Designing a minibinder for an ASCH domain-containing protein

Our target is an ASCH domain-containing protein from Cytophagales.

Target sequence: MDKTIKARVISLYQPYATLMVLGEKQNETRSWDTNYRGPVLIHATKSMPRWCLDLCRTEPFRSVLARHGYHSLSNLPMGAILGQVEIMDTMPSEVWLRKTAPHLFGLRNPRDVQEEHFGDYSPGRFAWRTTNPQRFETPYPAKGSQGFWYVNPELIPSYAD

Starting minibinder: PPPPDPDDYDPDLPPPDENGVYDPDVPSEYYIIFGDQEEGESPEEYYRRIAERNGLSPDDLLQ

Every structure and outcome we discuss is a computer prediction, and none comes from a laboratory measurement.

1. We begin with P to K at position 2 and F to M at position 34. Predicted affinity for the target worsens. Both substitutions sit in binder loops, but neither the starting design nor this variant can be placed reliably on the target, so we have no contacts to explain the result. The starting design remains the running best.

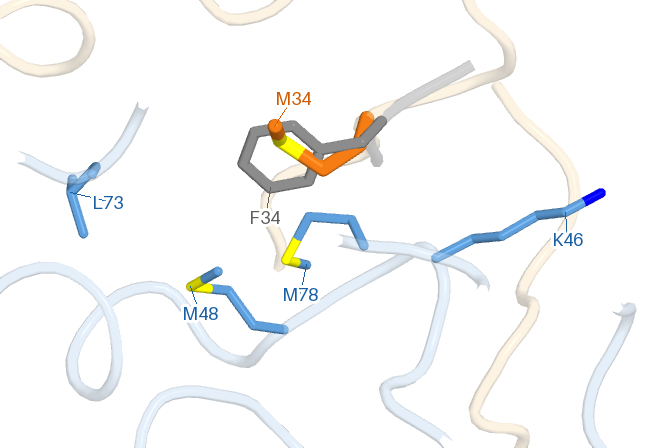
F to M at position 34 is shown with target K46, M48, L73 and M78, with the old side chain in gray, the new one in orange and target residues in blue. In every panel, a dashed line is a polar contact in that particular model; the text goes by what most predictions agree on, which may be fewer bonds.

2. The variant with L to Q at position 13, S to N at position 28 and E to K at position 29 outperforms the running best in predicted binding. A credible binding arrangement now appears. Binder loop residues N28 and K29 both hydrogen-bond through their backbones to target R50, while the binder's Q13 makes no lasting contact. The new side chains may help the loop adopt a suitable shape, though we cannot say which matters. All three carry forward.

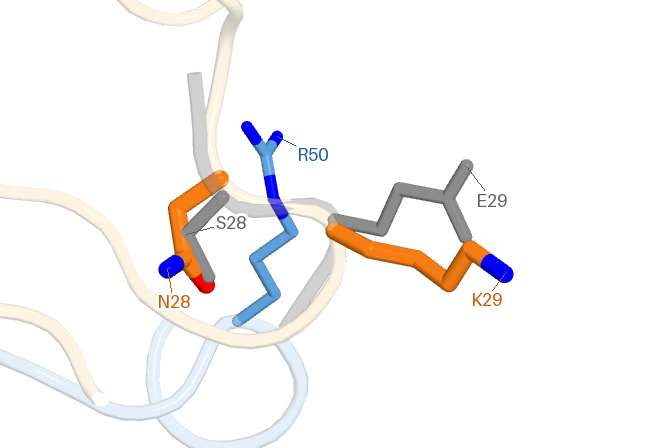
S to N at position 28 and E to K at position 29 are shown with target R50.

3. P to Q at position 6, together with D to T at position 36, seems to diminish predicted affinity. In the running best, the binder's P6 rests against target S11, Y13 and T45, and its D36 forms a salt bridge with target K46. The variant has no dependable placement. Giving up either a rigid ring or a complementary charge could be responsible, and we keep neither substitution.

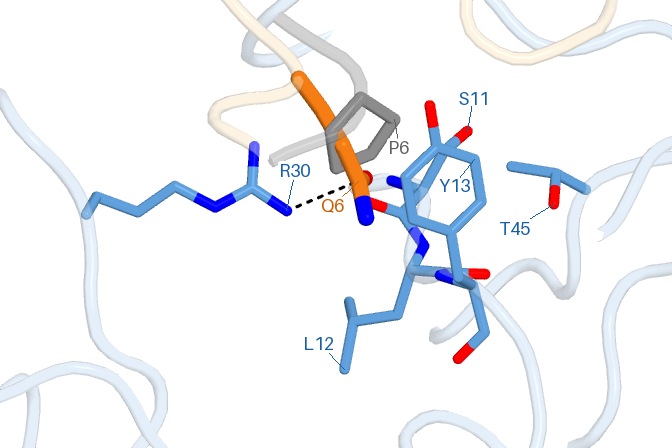
P to Q at position 6 is shown with target S11, L12, Y13, R30 and T45.

4. With D in place of F at position 34, the binder is a far weaker predicted hit than the running best. The binder's F34 lies against target K46 and M78 and shares a backbone hydrogen bond with that lysine. With aspartate, the complex becomes uncertain. An acid beside a lysine might look attractive, but this site probably needs a large nonpolar group against the methionine and the lysine's carbon chain. The phenylalanine stays.

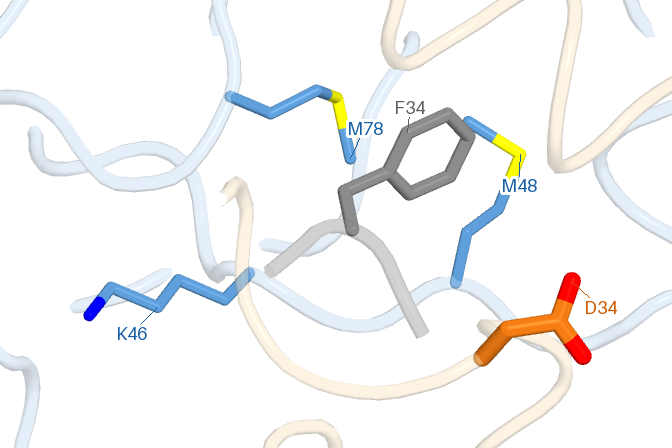
F to D at position 34 is shown with target K46, M48 and M78, with the variant laid onto the earlier design's pose.

5. Put simply, P to S at position 3 with D to A at position 5 is predicted to make this binder stick less tightly. The binder's P3 sits against target Y16, G119 and D120. Its D5 forms a salt bridge with target R125, although it also lies near the like charge of target E28. The variant cannot be positioned with confidence. Losing the salt bridge may outweigh any relief from repulsion, but the serine could also contribute. We drop both.

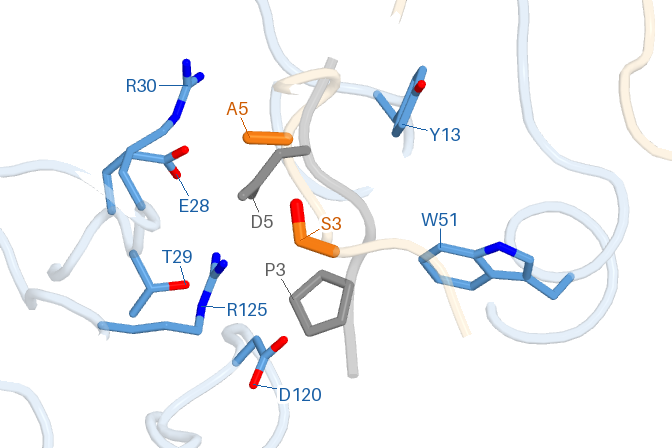
P to S at position 3 and D to A at position 5 are shown with target residues including Y13, E28, D120 and R125.

6. Next come K to W at position 29 and F to D at position 34. Predicted affinity falls sharply. Previously, the binder's K29 backbone bonded to target R50 and its F34 covered target K46 and M78; now no reliable arrangement emerges. The aspartate caused a large drop by itself, so we learn little about the tryptophan. The running best is unchanged.

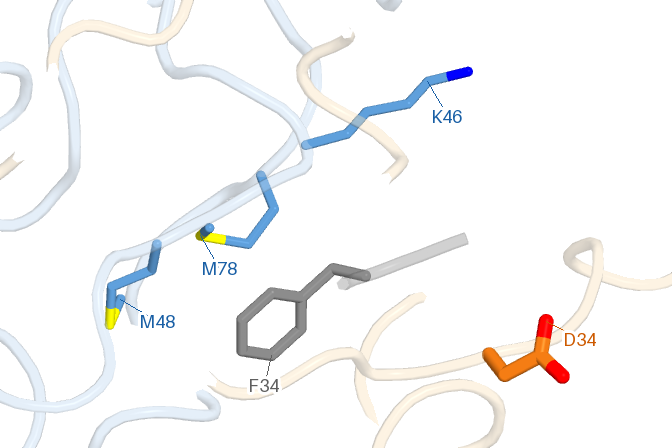
F to D at position 34 appears with target K46, M48 and M78, with this variant overlaid on the earlier design's pose.

7. The variant with P to F at position 3, K to E at position 29 and I to M at position 32 underperforms the running best in predicted binding. Besides the two loop positions we have met, this alters a binder strand, where I32 pairs its backbone with target M48 and leans on target R50 and L53. The variant's placement is unresolved. Branched isoleucine generally suits a strand better than methionine, but we cannot assign the loss to one substitution. None is kept.

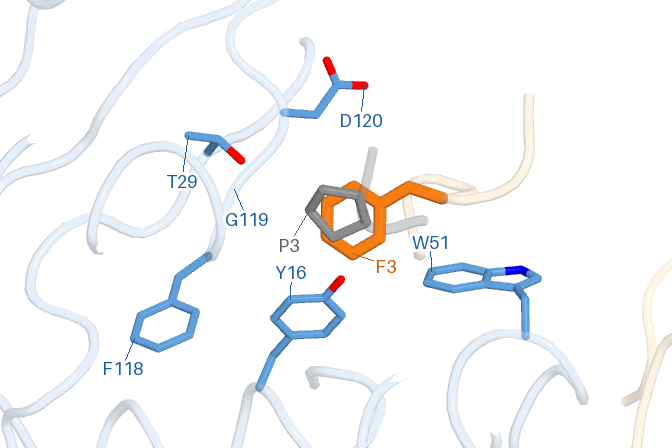
P to F at position 3 is shown with target Y16, T29, W51, F118, G119 and D120.

8. P to Q at position 3, with E to A at position 52, appears to enhance predicted affinity. The binder's Q3 gives up proline's contact with target D120 but stays against target Y16 and G119. It adds hydrogen bonds to target K25, E28 and T29, plus a backbone-to-backbone bond with G119. Elsewhere, the binder's P4 gains contact with target Y16, its I32 reaches target M48, and its D5 no longer crowds target E28. Position 52, in the binder's first helix, has no persistent target contact before or after. Position 3 is therefore the likelier source of the gain, and both substitutions carry forward.

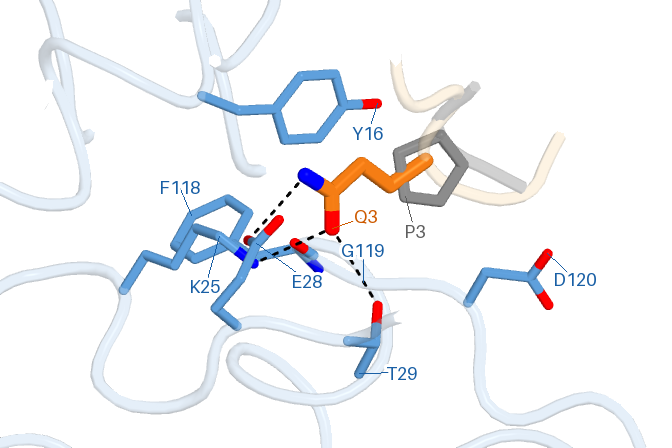
P to Q at position 3 is shown with target residues including Y16, K25, E28, T29 and G119.

9. With Q to A at position 3 and P to I at position 16, the binder is a stronger predicted hit than the running best. Alanine loses the hydrogen bonds to target K25, E28 and T29, yet retains the packing against target Y16 and G119 and the backbone bond to G119. This suggests that glutamine's polar tip is dispensable. Binder loop position 16 makes no stable target contact either way, and the binder's I32 loses its packing against target M48. The contacts do not explain the gain. We keep both substitutions.

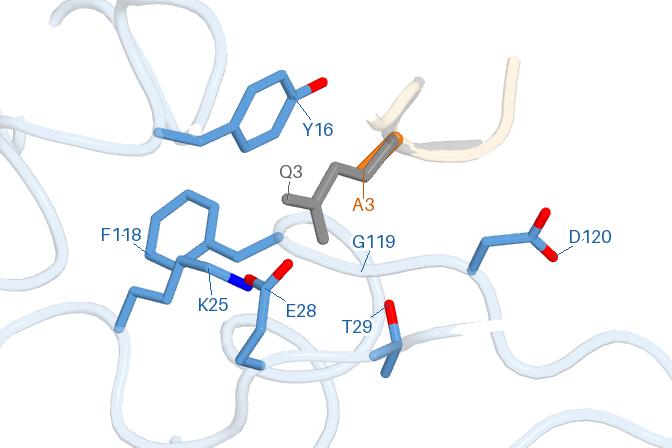
Q to A at position 3 is shown with target residues including Y16, K25, E28, T29 and G119.

10. In plain terms, D to L at position 10 with D to Q at position 59 is expected to make this binder stick much less tightly. The binder's D10 forms a salt bridge with target K143, whereas leucine only grazes target Q146. Position 59, in the binder's second helix, has no sustained target contact in either form. The binder's D7 and F-free aromatic neighbor Y9 pick up interactions around target W32, Q146 and G147, but its Y31 and L61 lose their packing against target Y13 and L53, respectively. The missing charge pair and packing plausibly outweigh the additions. Both aspartates stay.

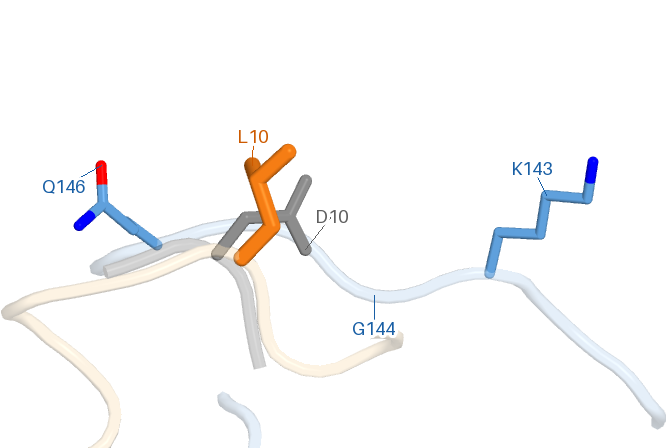
D to L at position 10 is shown with target K143, G144 and Q146.

11. Now we take D to L at position 5 and P to H at position 6. Predicted affinity worsens greatly. The binder's D5 had lain against target R30 and paired with target R125, while its P6 nestled among target S11, L12, Y13 and T45. Both replacements make only glancing contacts, and the binder shifts. Its D7 takes over the salt bridge to target R125, but its first three residues lose packing against target W51, D120 and Y16. The original pair probably holds this segment in register, and we retain it.

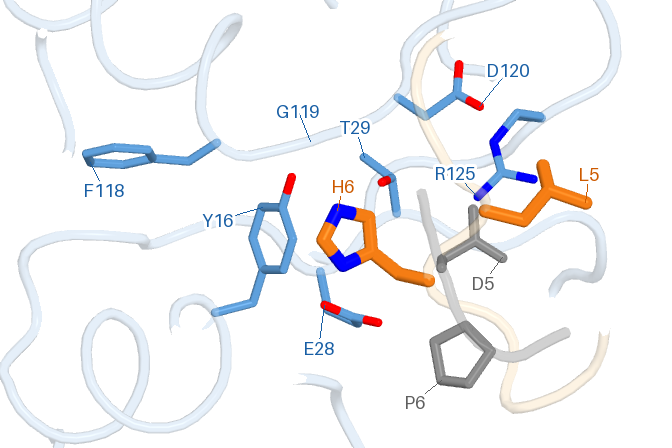
D to L at position 5 and P to H at position 6 are shown with target residues including Y16, E28, D120 and R125, with the old binder laid onto the new pose.

12. The variant with P to K at position 2 and P to L at position 11 falls far short of the running best in predicted binding. The binder's P2 rests on target D120, but lysine finds no lasting partner despite its opposite charge. At binder position 11, leucine still meets target T45 and S145, but loses proline's contact with target G144 and the backbone hydrogen bond to target S47. The neighboring binder residues D10 and D12 also let go of target K143 and K46, respectively. Removing the prolines may loosen the loop, and neither substitution is kept.

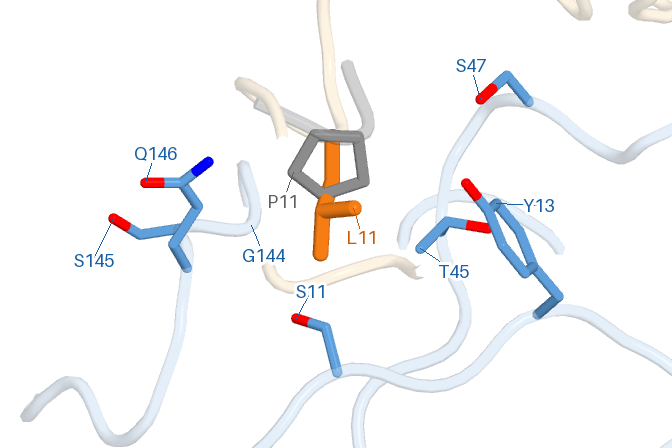
P to L at position 11 is shown with target residues including T45, S47, G144 and S145.

13. D to A at position 7, with Y to F at position 30, seems to diminish predicted affinity severely. The binder's D7 forms a salt bridge with target R30, a hydrogen bond with target W32 and a backbone bond to target Q146. Its Y30 pairs with target R50 through the backbone, which phenylalanine could also do. The variant has no trustworthy placement. The lost carboxylate is our main suspect, though it is not tested alone. We discard both.

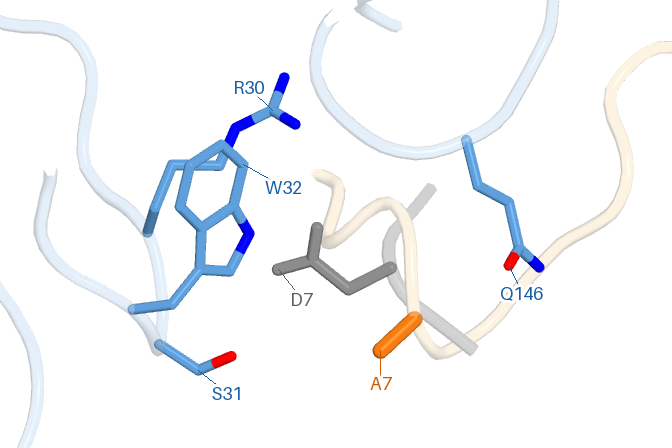
D to A at position 7 is shown with target R30, S31, W32 and Q146.

14. With Y to F at position 9, the binder is a stronger predicted hit than the running best. Tyrosine in this binder loop only brushes target Q146, and phenylalanine brushes both Q146 and target Y13. Removing the hydroxyl may let the ring settle more comfortably, but such light contacts hardly account for the gain. This single substitution carries forward.

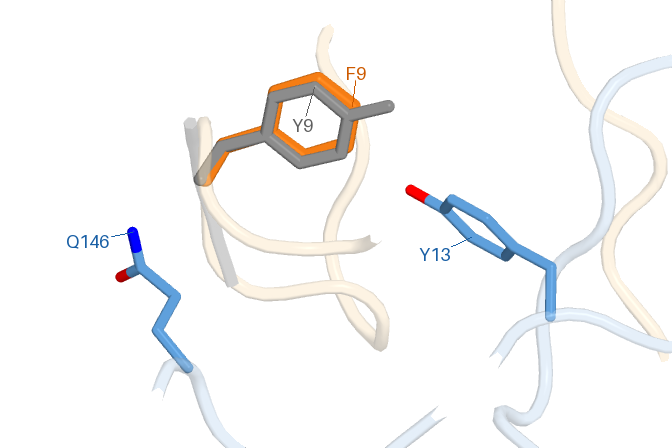
Y to F at position 9 is shown with target Y13 and Q146.

15. Put simply, P to G at position 2 is predicted to make this binder stick far less tightly. Proline sits against target D120, while glycine merely skims target W51, G119 and D120. With only one substitution, we can attribute the drop to this position. Glycine removes the ring and frees the backbone, so we infer that proline's shape and stiffness help seat the binder's N-terminal end. The proline stays.

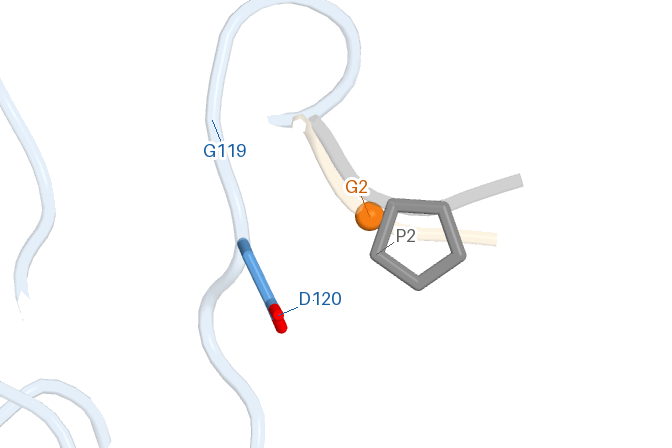
P to G at position 2 is shown with target G119 and D120.

16. We turn to P to V at position 2 and P to N at position 4. Predicted affinity declines. Valine moves from proline's place on target D120 to target P49 and W51. The binder's P4 had fitted among target Y13, Y16, P49, W51 and C52, whereas asparagine hydrogen-bonds to target D120. The binder's P1 loses target W51, and its A3 loses both target Y16 and the backbone bond to target G119. New interactions elsewhere, including a salt bridge from binder D60 to target R57, apparently cannot make up for this rearrangement. Neither substitution is kept.

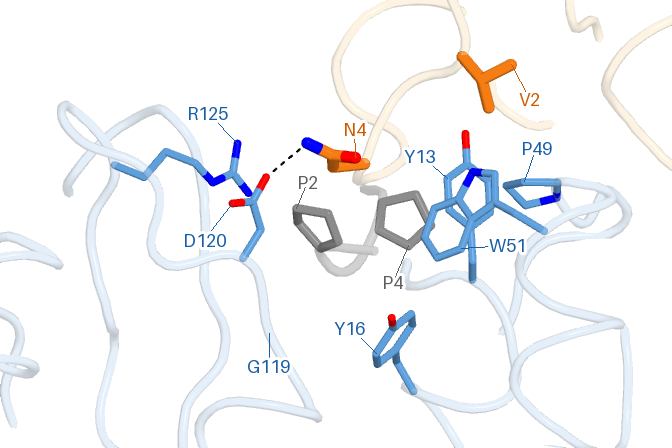
P to V at position 2 and P to N at position 4 are shown with target residues including Y13, Y16, P49, W51 and D120.

The best design overall is variant 14, which has a confidently modelled interface and far better predicted binding than the start. It carries A3, F9, Q13, I16, N28, K29 and A52.

Final minibinder: PPAPDPDDFDPDQPPIDENGVYDPDVPNKYYIIFGDQEEGESPEEYYRRIAARNGLSPDDLLQ

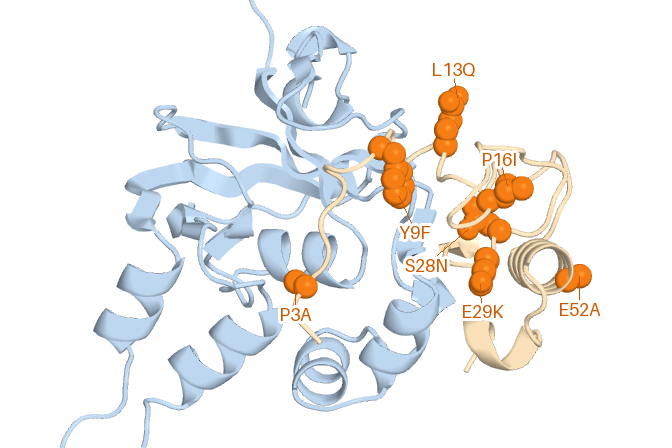
The whole final complex is shown with the target in pale blue, the binder in pale orange and the side chains that differ from the start as orange spheres.

So what does this target want? The predictions favor a stiff, proline-rich N-terminal segment, with binder P2 against target D120, P4 in the aromatic patch of target Y13, Y16 and W51, and P6 and P11 beside target T45. Binder position 3 can be as small as alanine while bonding through its backbone to target G119. The predictions also favor aspartates at binder positions 5 and 7, facing target R125 and R30, and phenylalanine over tyrosine at position 9. Binder D10 looks worth keeping too, although its salt bridge is not a steady feature of the final model.

Farther along, the predictions favor binder residues 28 to 34 presenting their backbone to target R50, M48 and K46. Nonpolar side chains complete the fit: binder Y31 against target Y13, M48 and P49, binder I32, L56 and L61 against target L53, and binder F34 against target K46, M48, L73 and M78.

The clearest things to avoid, each tested alone, are aspartate at binder position 34 and glycine at position 2. The predictions also discourage replacing the other prolines just named or neutralizing the interface aspartates, though that evidence comes from combined substitutions.